Student: What is the target, and where does the binder sit on it?

Tutor: It is a KTSC domain-containing protein from Terrilactibacillus, possibly just one domain of it. The binder, a nanobody, sits on a site made of a helical stretch, neighbouring strands and a loop. Every structure and outcome here is a computer prediction, not a measurement.

Student: The target sequence is MVMNYTTFNRALSELTSFDTIGYDRKTMQLKVLFFDGSTKIFTEVAEKIIYEFLLTDDKENYYQTTLRQFPTL

The starting nanobody is QVQLVESGGGSVQAGGSLRLSCAASGSISSNYTAGWFRQAPGKEREGVAALVIPFGLTYYANSVKGRFTVSLDNAKNTVYLQMNSLKPEDTALYYCAAAEGFIFRLLDEEEYDYWGQGTQVTVSA

Here is the predicted structure of the unmutated complex.
């Protein structure tokens, strides 16, 4: 399946280690592209969780407290 | 295939209210995001409000937050935009749009596949 990506405005998002994510709703996989060139794929990430991340005013906190808890490949 | 028809546009004085309707010819209840966009004369079209229908999640442009409300009447397959406390700056051609499936940028017109013809809203001072 084709994974779609989006890049956040770094100044507005206040993310510290990445600004680009990909999501595939069919596999429920979230891919995070870190500034150091590494990547991580989180699995079992329901689509509603992705929308909550997109809409939150505190993306760094949401990543640290919620997204990081999902299983990784 | 989804066809969208807007209605409810018109002229009002500043401070007034209007409710726009977007009737859909196909089902939008389980896998769509509905969006409202507007284009003022000489400006690019901009996103105003979005409703992620399966989850009931709404998102608004900062310029309309607190004044506009998007909602769905599922039985009528119709999306509404309630516009309160209207300002002359809200004068524009308003479009309903729909996207099937997941989209990242709820107010970006490039994410939306289906579009209505538009309904004019004019707010006089």

Numbering runs sequentially along each chain, with no antibody scheme, and every substitution is in the binder. What is the verdict on valine in place of Phe102 with tyrosine in place of Phe104: tighter, looser or the same?

Tutor: Far looser, by prediction. Both positions lie in CDR3. Phe102 rests against the target's Tyr23, Glu47, Ile50, Tyr51 and Leu54, while Phe104 covers its strand residues Asn4 to Thr6 and Ile21 to Tyr23, plus Leu54. The candidate has no reliable placement, and either the smaller valine or the added hydroxyl could be responsible.

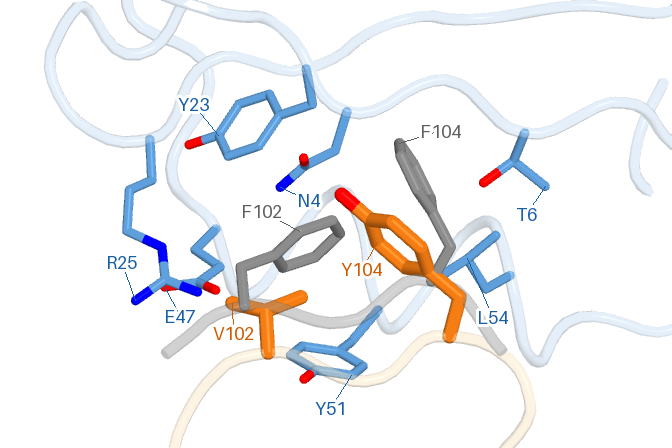
Valine in place of Phe102 and tyrosine in place of Phe104 near the target's Tyr23, Tyr51 and Leu54, with old side chains gray, new ones orange and target residues blue. Here and below, any dashes link polar atoms that lie close in one sampled model; the text counts only contacts that most of the models share.

Student: Gain, loss or no change from proline in place of Gly101 with lysine in place of Phe104?

Tutor: A large predicted loss, with no dependable binding arrangement. Gly101, in CDR3, only grazes the target's Arg25 and Tyr51. Proline may constrain the loop, and lysine brings charge where a nonpolar ring fits.

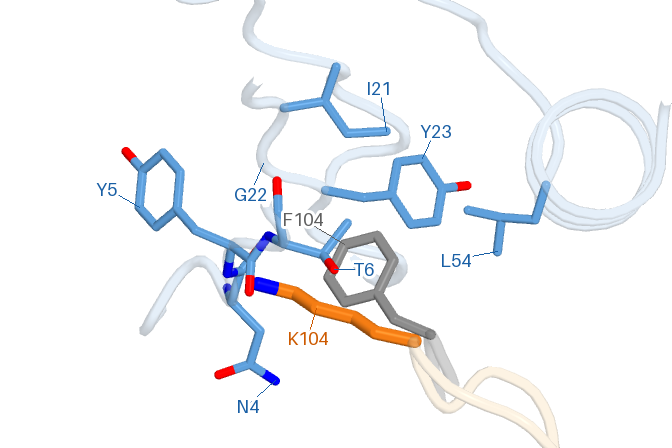
Lysine in place of Phe104, overlaid on the earlier pose, near the target's Tyr5, Ile21 and Leu54.

Student: Would you expect glycine in place of Phe104 to help the binder engage?

Tutor: No, it should hinder engagement greatly. The candidate finds no convincing position. This lone substitution removes the side chain, suggesting that the ring spanning the target's strands and Leu54 is an anchor.

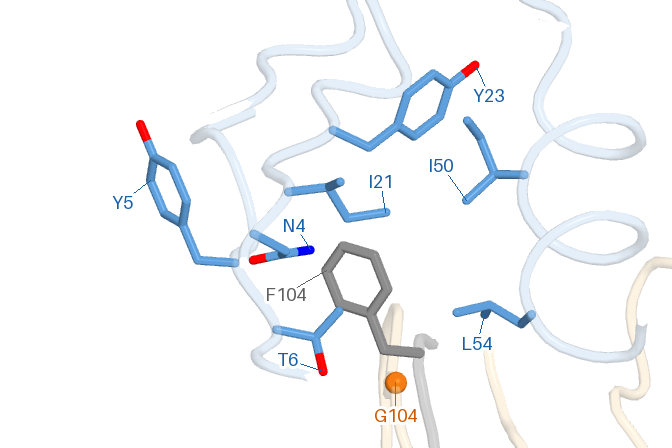
Glycine in place of Phe104 near the target's Tyr5, Ile21, Tyr23 and Leu54.

Student: Compared with the running best, does valine in place of Ala34 with tyrosine in place of Phe55 improve binding?

Tutor: Yes, predicted binding improves, and this becomes the running best. In CDR2, Tyr55 keeps phenylalanine's packing against the target's Glu47, Lys48 and Tyr51 and adds a hydrogen bond to Glu47. That plausibly helps, though Val34 in CDR1 could contribute indirectly, despite having no steady target contact, like the alanine it replaces.

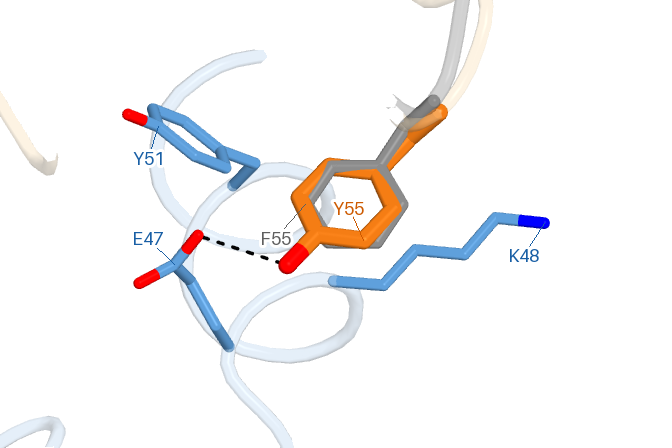
Tyrosine in place of Phe55 beside the target's Glu47, Lys48 and Tyr51.

Student: Tighter, looser or the same with isoleucine in place of Leu57?

Tutor: Looser, in the model. Leu57 in CDR2 touches the target's Tyr51 and Leu55, whereas isoleucine reaches only Tyr51. Both are hydrophobic, so branching closer to the backbone probably fits this helix less well.

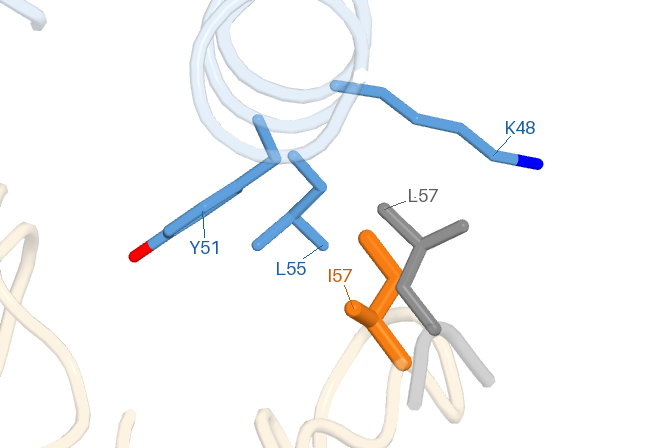
Isoleucine in place of Leu57 near the target's Lys48, Tyr51 and Leu55.

Student: Is it gain, loss or no change for aspartate in place of Leu57 with phenylalanine in place of Leu106?

Tutor: A large computed loss, leaving the placement uncertain. Leu57 and CDR3's Leu106 both lean on the target's Leu55. Aspartate puts charge against that greasy surface, while phenylalanine may crowd it.

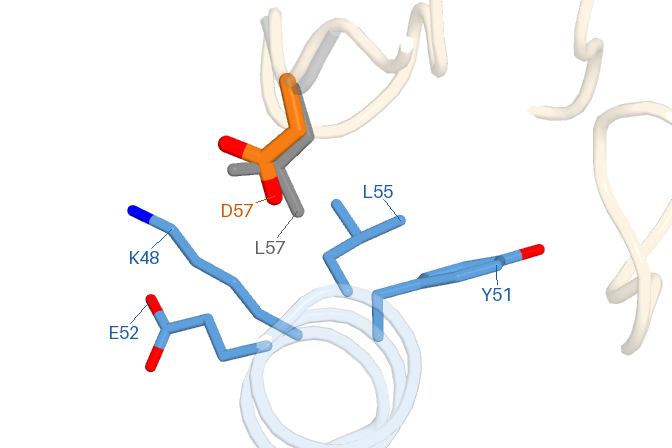
Aspartate in place of Leu57, overlaid on the earlier pose, near the target's Tyr51, Glu52 and Leu55.

Student: Should tyrosine in place of Asn31 with threonine in place of Phe104 help engagement?

Tutor: No, it is expected to hinder it severely, and no trustworthy pose emerges. Asn31 in CDR1 hydrogen-bonds to the target's Arg25, which a bulky tyrosine may not manage. Threonine is probably too small to cover Phe104's patch.

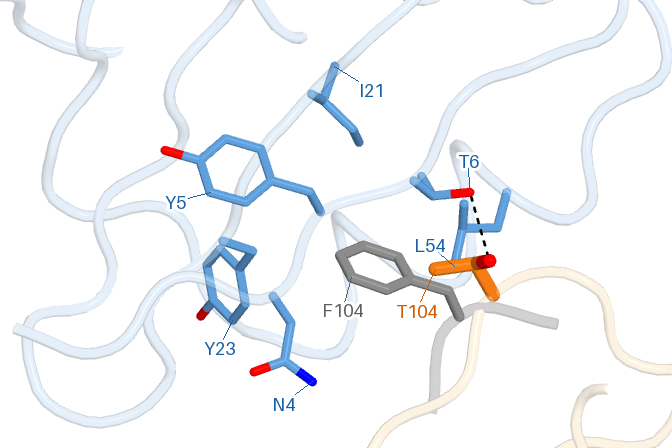
Threonine in place of Phe104 near the target's Thr6, Ile21, Tyr23 and Leu54.

Student: Does histidine in place of Tyr59 with arginine in place of Gly101 improve on the running best?

Tutor: No, predicted binding declines sharply. In CDR2, His59 only brushes the target's Leu55, where tyrosine packs. Arg101 gains a backbone hydrogen bond to the target's Arg25, but Tyr55 loses its bond to Glu47 and its packing on Tyr51, and Phe102 leaves Leu54. The binder seems to shift at the expense of established contacts.

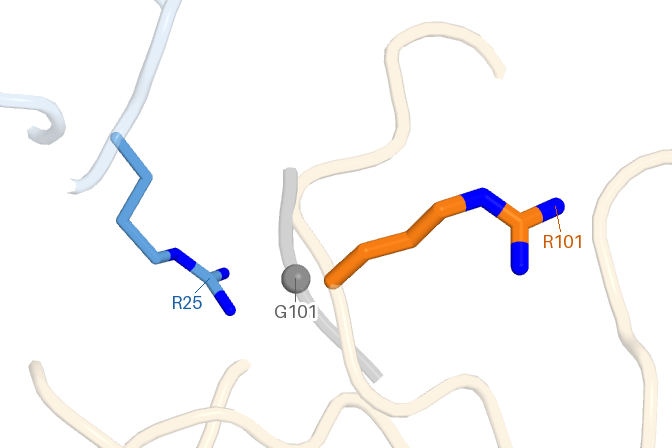
Arginine in place of Gly101 near the target's Arg25, with the old binder overlaid on the new pose.

Student: Your verdict on isoleucine in place of Val52 with asparagine in place of Arg105?

Tutor: Predicted to be looser. Ile52 in CDR2 meets the target's Tyr51 as valine does, though Leu57 loses contact with that ring. Arg105 in CDR3 hydrogen-bonds to the target's Thr6 and the backbone of Thr7, while the shorter asparagine merely skims Thr6. Either change could account for the decline.

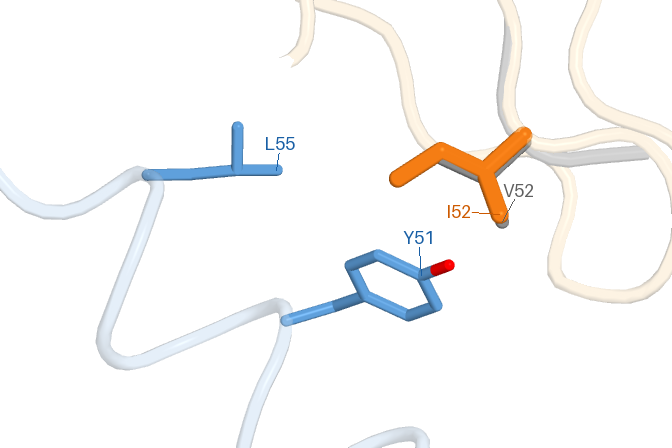
Isoleucine in place of Val52 near the target's Tyr51 and Leu55.

Student: Gain, loss or no change from phenylalanine in place of Asn31?

Tutor: A large loss in the prediction. Phenylalanine gives up the hydrogen bond to the target's Arg25 and makes no lasting contact. The binder's Tyr32 picks up packing and a hydrogen bond with the target's Glu47, but Tyr55 slips off Tyr51 and Phe102 off Leu54. Position 31 apparently needs a polar partner for Arg25.

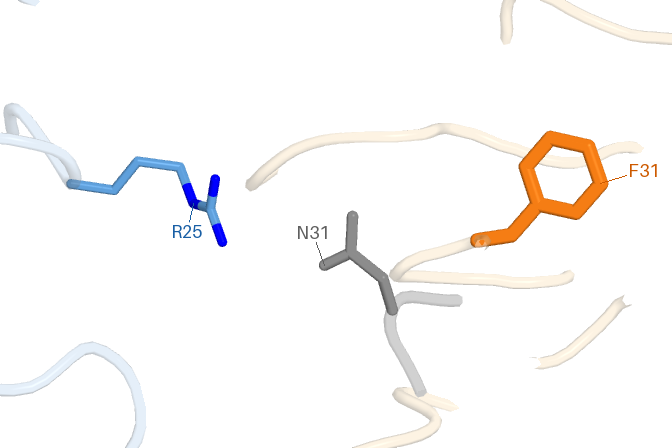
Phenylalanine in place of Asn31 near the target's Arg25.

Student: Would you expect help from valine in place of Phe102 with lysine in place of Ile103?

Tutor: No, engagement should suffer badly, and the model cannot settle on a pose. Valine offers much less surface than Phe102's ring. Ile103 hydrogen-bonds to the target's Tyr51 through its backbone, which lysine could do in principle, but a charged side chain might disturb the loop.

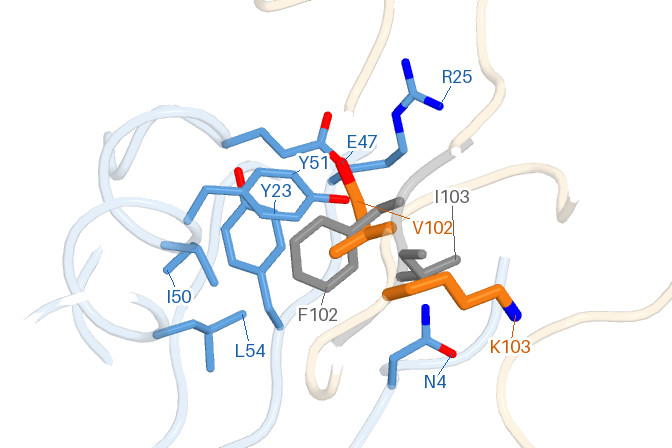
Valine in place of Phe102 and lysine in place of Ile103 near the target's Tyr23, Ile50, Tyr51 and Leu54.

Student: Against the running best, is binding improved by glutamine in place of Tyr55?

Tutor: No, computed binding declines. Glutamine keeps the hydrogen bond and packing with the target's Glu47 but loses Lys48 and Tyr51. Leu57 trades the target's Leu55 for Lys48, and Phe102 leaves Leu54. New backbone hydrogen bonds, from Gly101 to the target's Arg25 and Phe102 to its Asn4, do not compensate. The ring at 55 therefore seems to matter beyond the hydrogen bond.

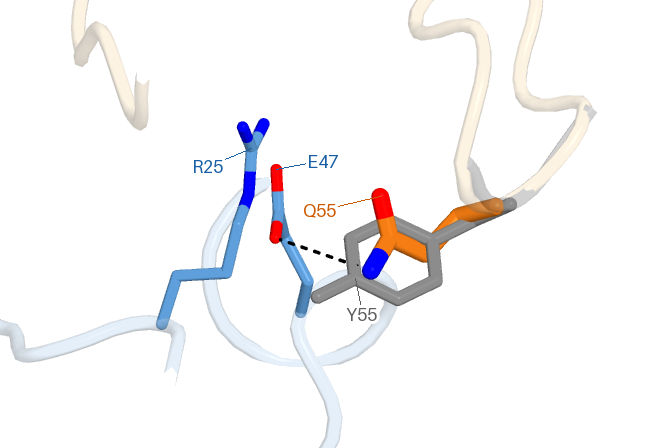
Glutamine in place of Tyr55, with the old binder overlaid on the new pose and the target's Arg25 and Glu47 drawn.

Student: Tighter, looser or the same for asparagine in place of Ile103 with histidine in place of Phe104?

Tutor: Much looser, as modelled, with no credible placement. Both substitutions make CDR3 more polar where it meets the target's Tyr51, Ile21 and Leu54. Histidine keeps a ring, but perhaps too small and polar a one.

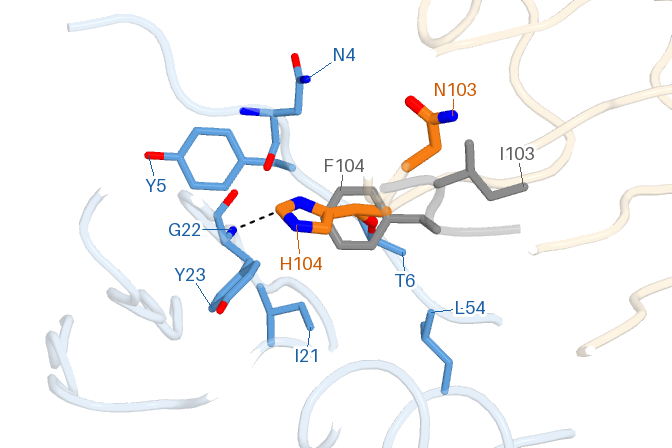
Asparagine in place of Ile103 and histidine in place of Phe104 near the target's Tyr5, Ile21, Tyr23 and Leu54.

Student: Gain, loss or no change from aspartate in place of Asn31?

Tutor: A predicted gain, giving a new running best. The hydrogen bond to the target's Arg25 becomes a salt bridge, with little change in side-chain size. The target's negative Glu47 is also close, but the attraction appears to outweigh that repulsion.

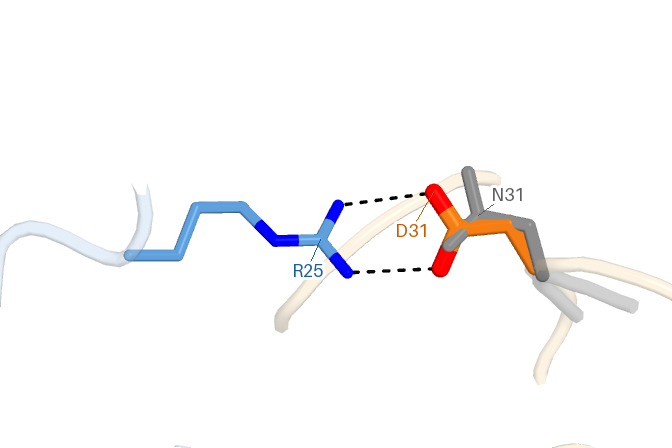
Aspartate in place of Asn31 beside the target's Arg25.

Student: Should tryptophan in place of Thr33 with lysine in place of Tyr55 aid engagement?

Tutor: No, it should be strongly hindered, and the pose becomes unreliable. Thr33 in CDR1 just brushes the target's Tyr51, and tryptophan may not fit there. Lysine could pair with the target's Glu47, but it sacrifices the ring and brings positive charge near Lys48.

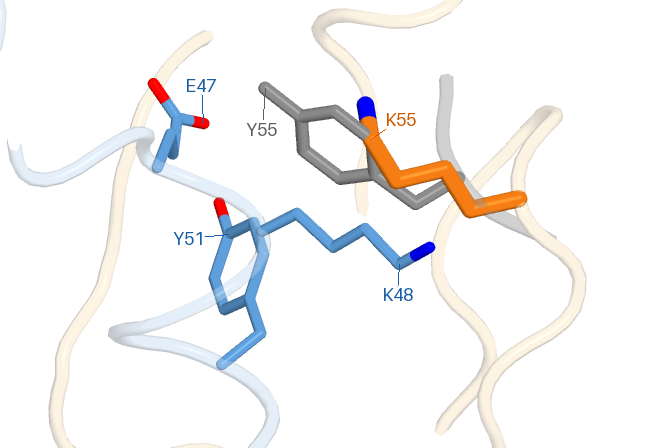
Lysine in place of Tyr55 near the target's Glu47, Lys48 and Tyr51.

Student: Does threonine in place of Tyr59 with isoleucine in place of Phe102 bind better than the running best?

Tutor: No, modelled binding declines. Thr59 preserves contact with the target's Leu55. Ile102 retains the target's Tyr23, Glu47, Ile50 and Tyr51 but misses Arg25 and Leu54, both reached by phenylalanine in the running best. That shorter reach is the likelier cause.

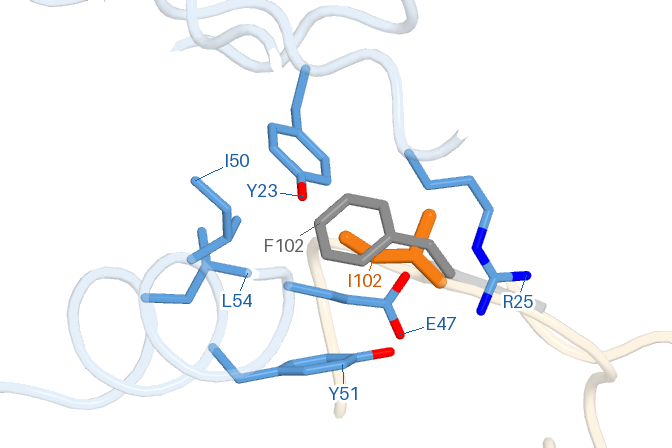
Isoleucine in place of Phe102 among the target's Tyr23, Arg25, Glu47, Ile50, Tyr51 and Leu54.

Student: What is the verdict on arginine in place of Tyr55 with leucine in place of Phe104?

Tutor: Far looser by prediction, with no well-defined placement. Two aromatic rings go at once. Arginine may be repelled by the target's Lys48, and leucine, though hydrophobic, lacks phenylalanine's flat face for the strands.

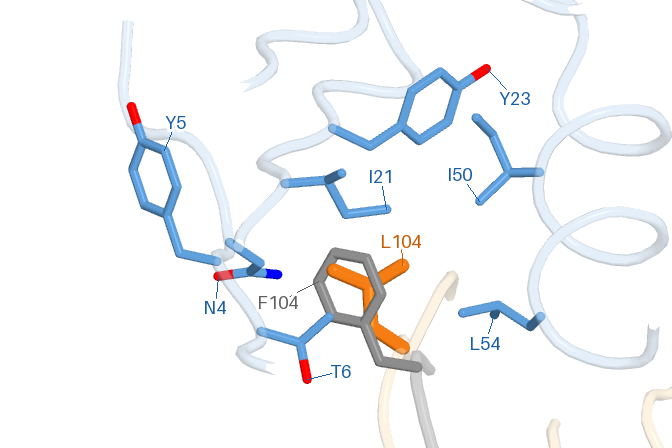
Leucine in place of Phe104 near the target's Tyr5, Ile21, Tyr23 and Leu54.

Student: Gain, loss or no change from valine in place of Thr33 with threonine in place of Tyr59?

Tutor: A computed gain, and both are kept. Val33 grazes the target's Tyr51 as threonine does, and Thr59 sits against its Leu55 as tyrosine does. These contacts do not explain the gain or show which substitution supplies it.

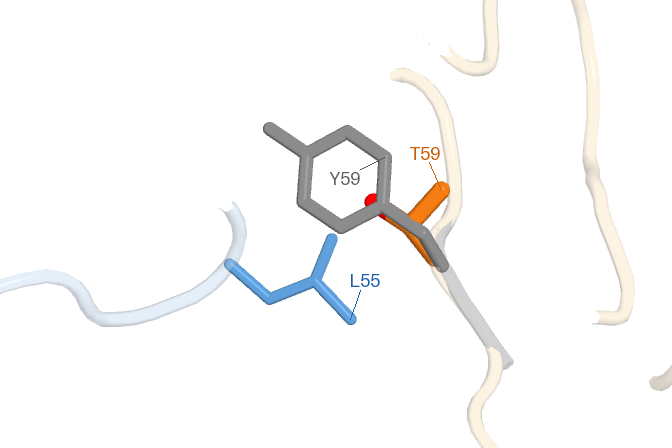
Threonine in place of Tyr59 beside the target's Leu55.

Student: Which design is best overall?

Tutor: That last candidate, carrying Asp31, Val33, Val34, Tyr55 and Thr59. Its interface is confidently modelled, and it is predicted to bind far better than the start.

Its sequence is QVQLVESGGGSVQAGGSLRLSCAASGSISSDYVVGWFRQAPGKEREGVAALVIPYGLTTYANSVKGRFTVSLDNAKNTVYLQMNSLKPEDTALYYCAAAEGFIFRLLDEEEYDYWGQGTQVTVSA

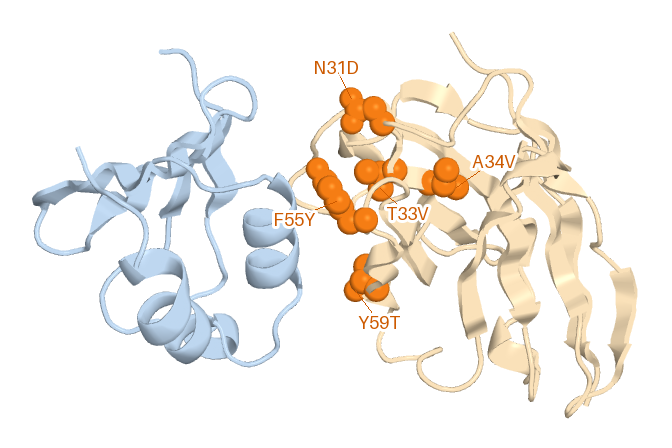
The final complex, with the target pale blue, the binder pale orange and side chains that differ from the start as orange spheres.

Student: So what does this target want from a binder?

Tutor: The predictions favor two phenylalanines in CDR3: Phe104 across the target's strands and Leu54, and Phe102 between its Tyr23 and helix. Every candidate replacing either fares worse, although only glycine at 104 is tried alone. Between them, Ile103's backbone bonds to the target's Tyr51.

Along the target's helix, they favor Tyr55, combining a ring with a hydrogen bond to Glu47, and nonpolar packing from Val52, Leu57 and Leu106 around Tyr51 and Leu55. Position 59 accepts a small threonine. Facing the target's Arg25, they favor a short acidic side chain at 31.

They argue against a bulky ring at 31, isoleucine at 57 and giving up the ring at 55. Less certainly, since these come in paired substitutions, they discourage adding charge at 57, 103 or 104, shortening Arg105 and enlarging Gly101.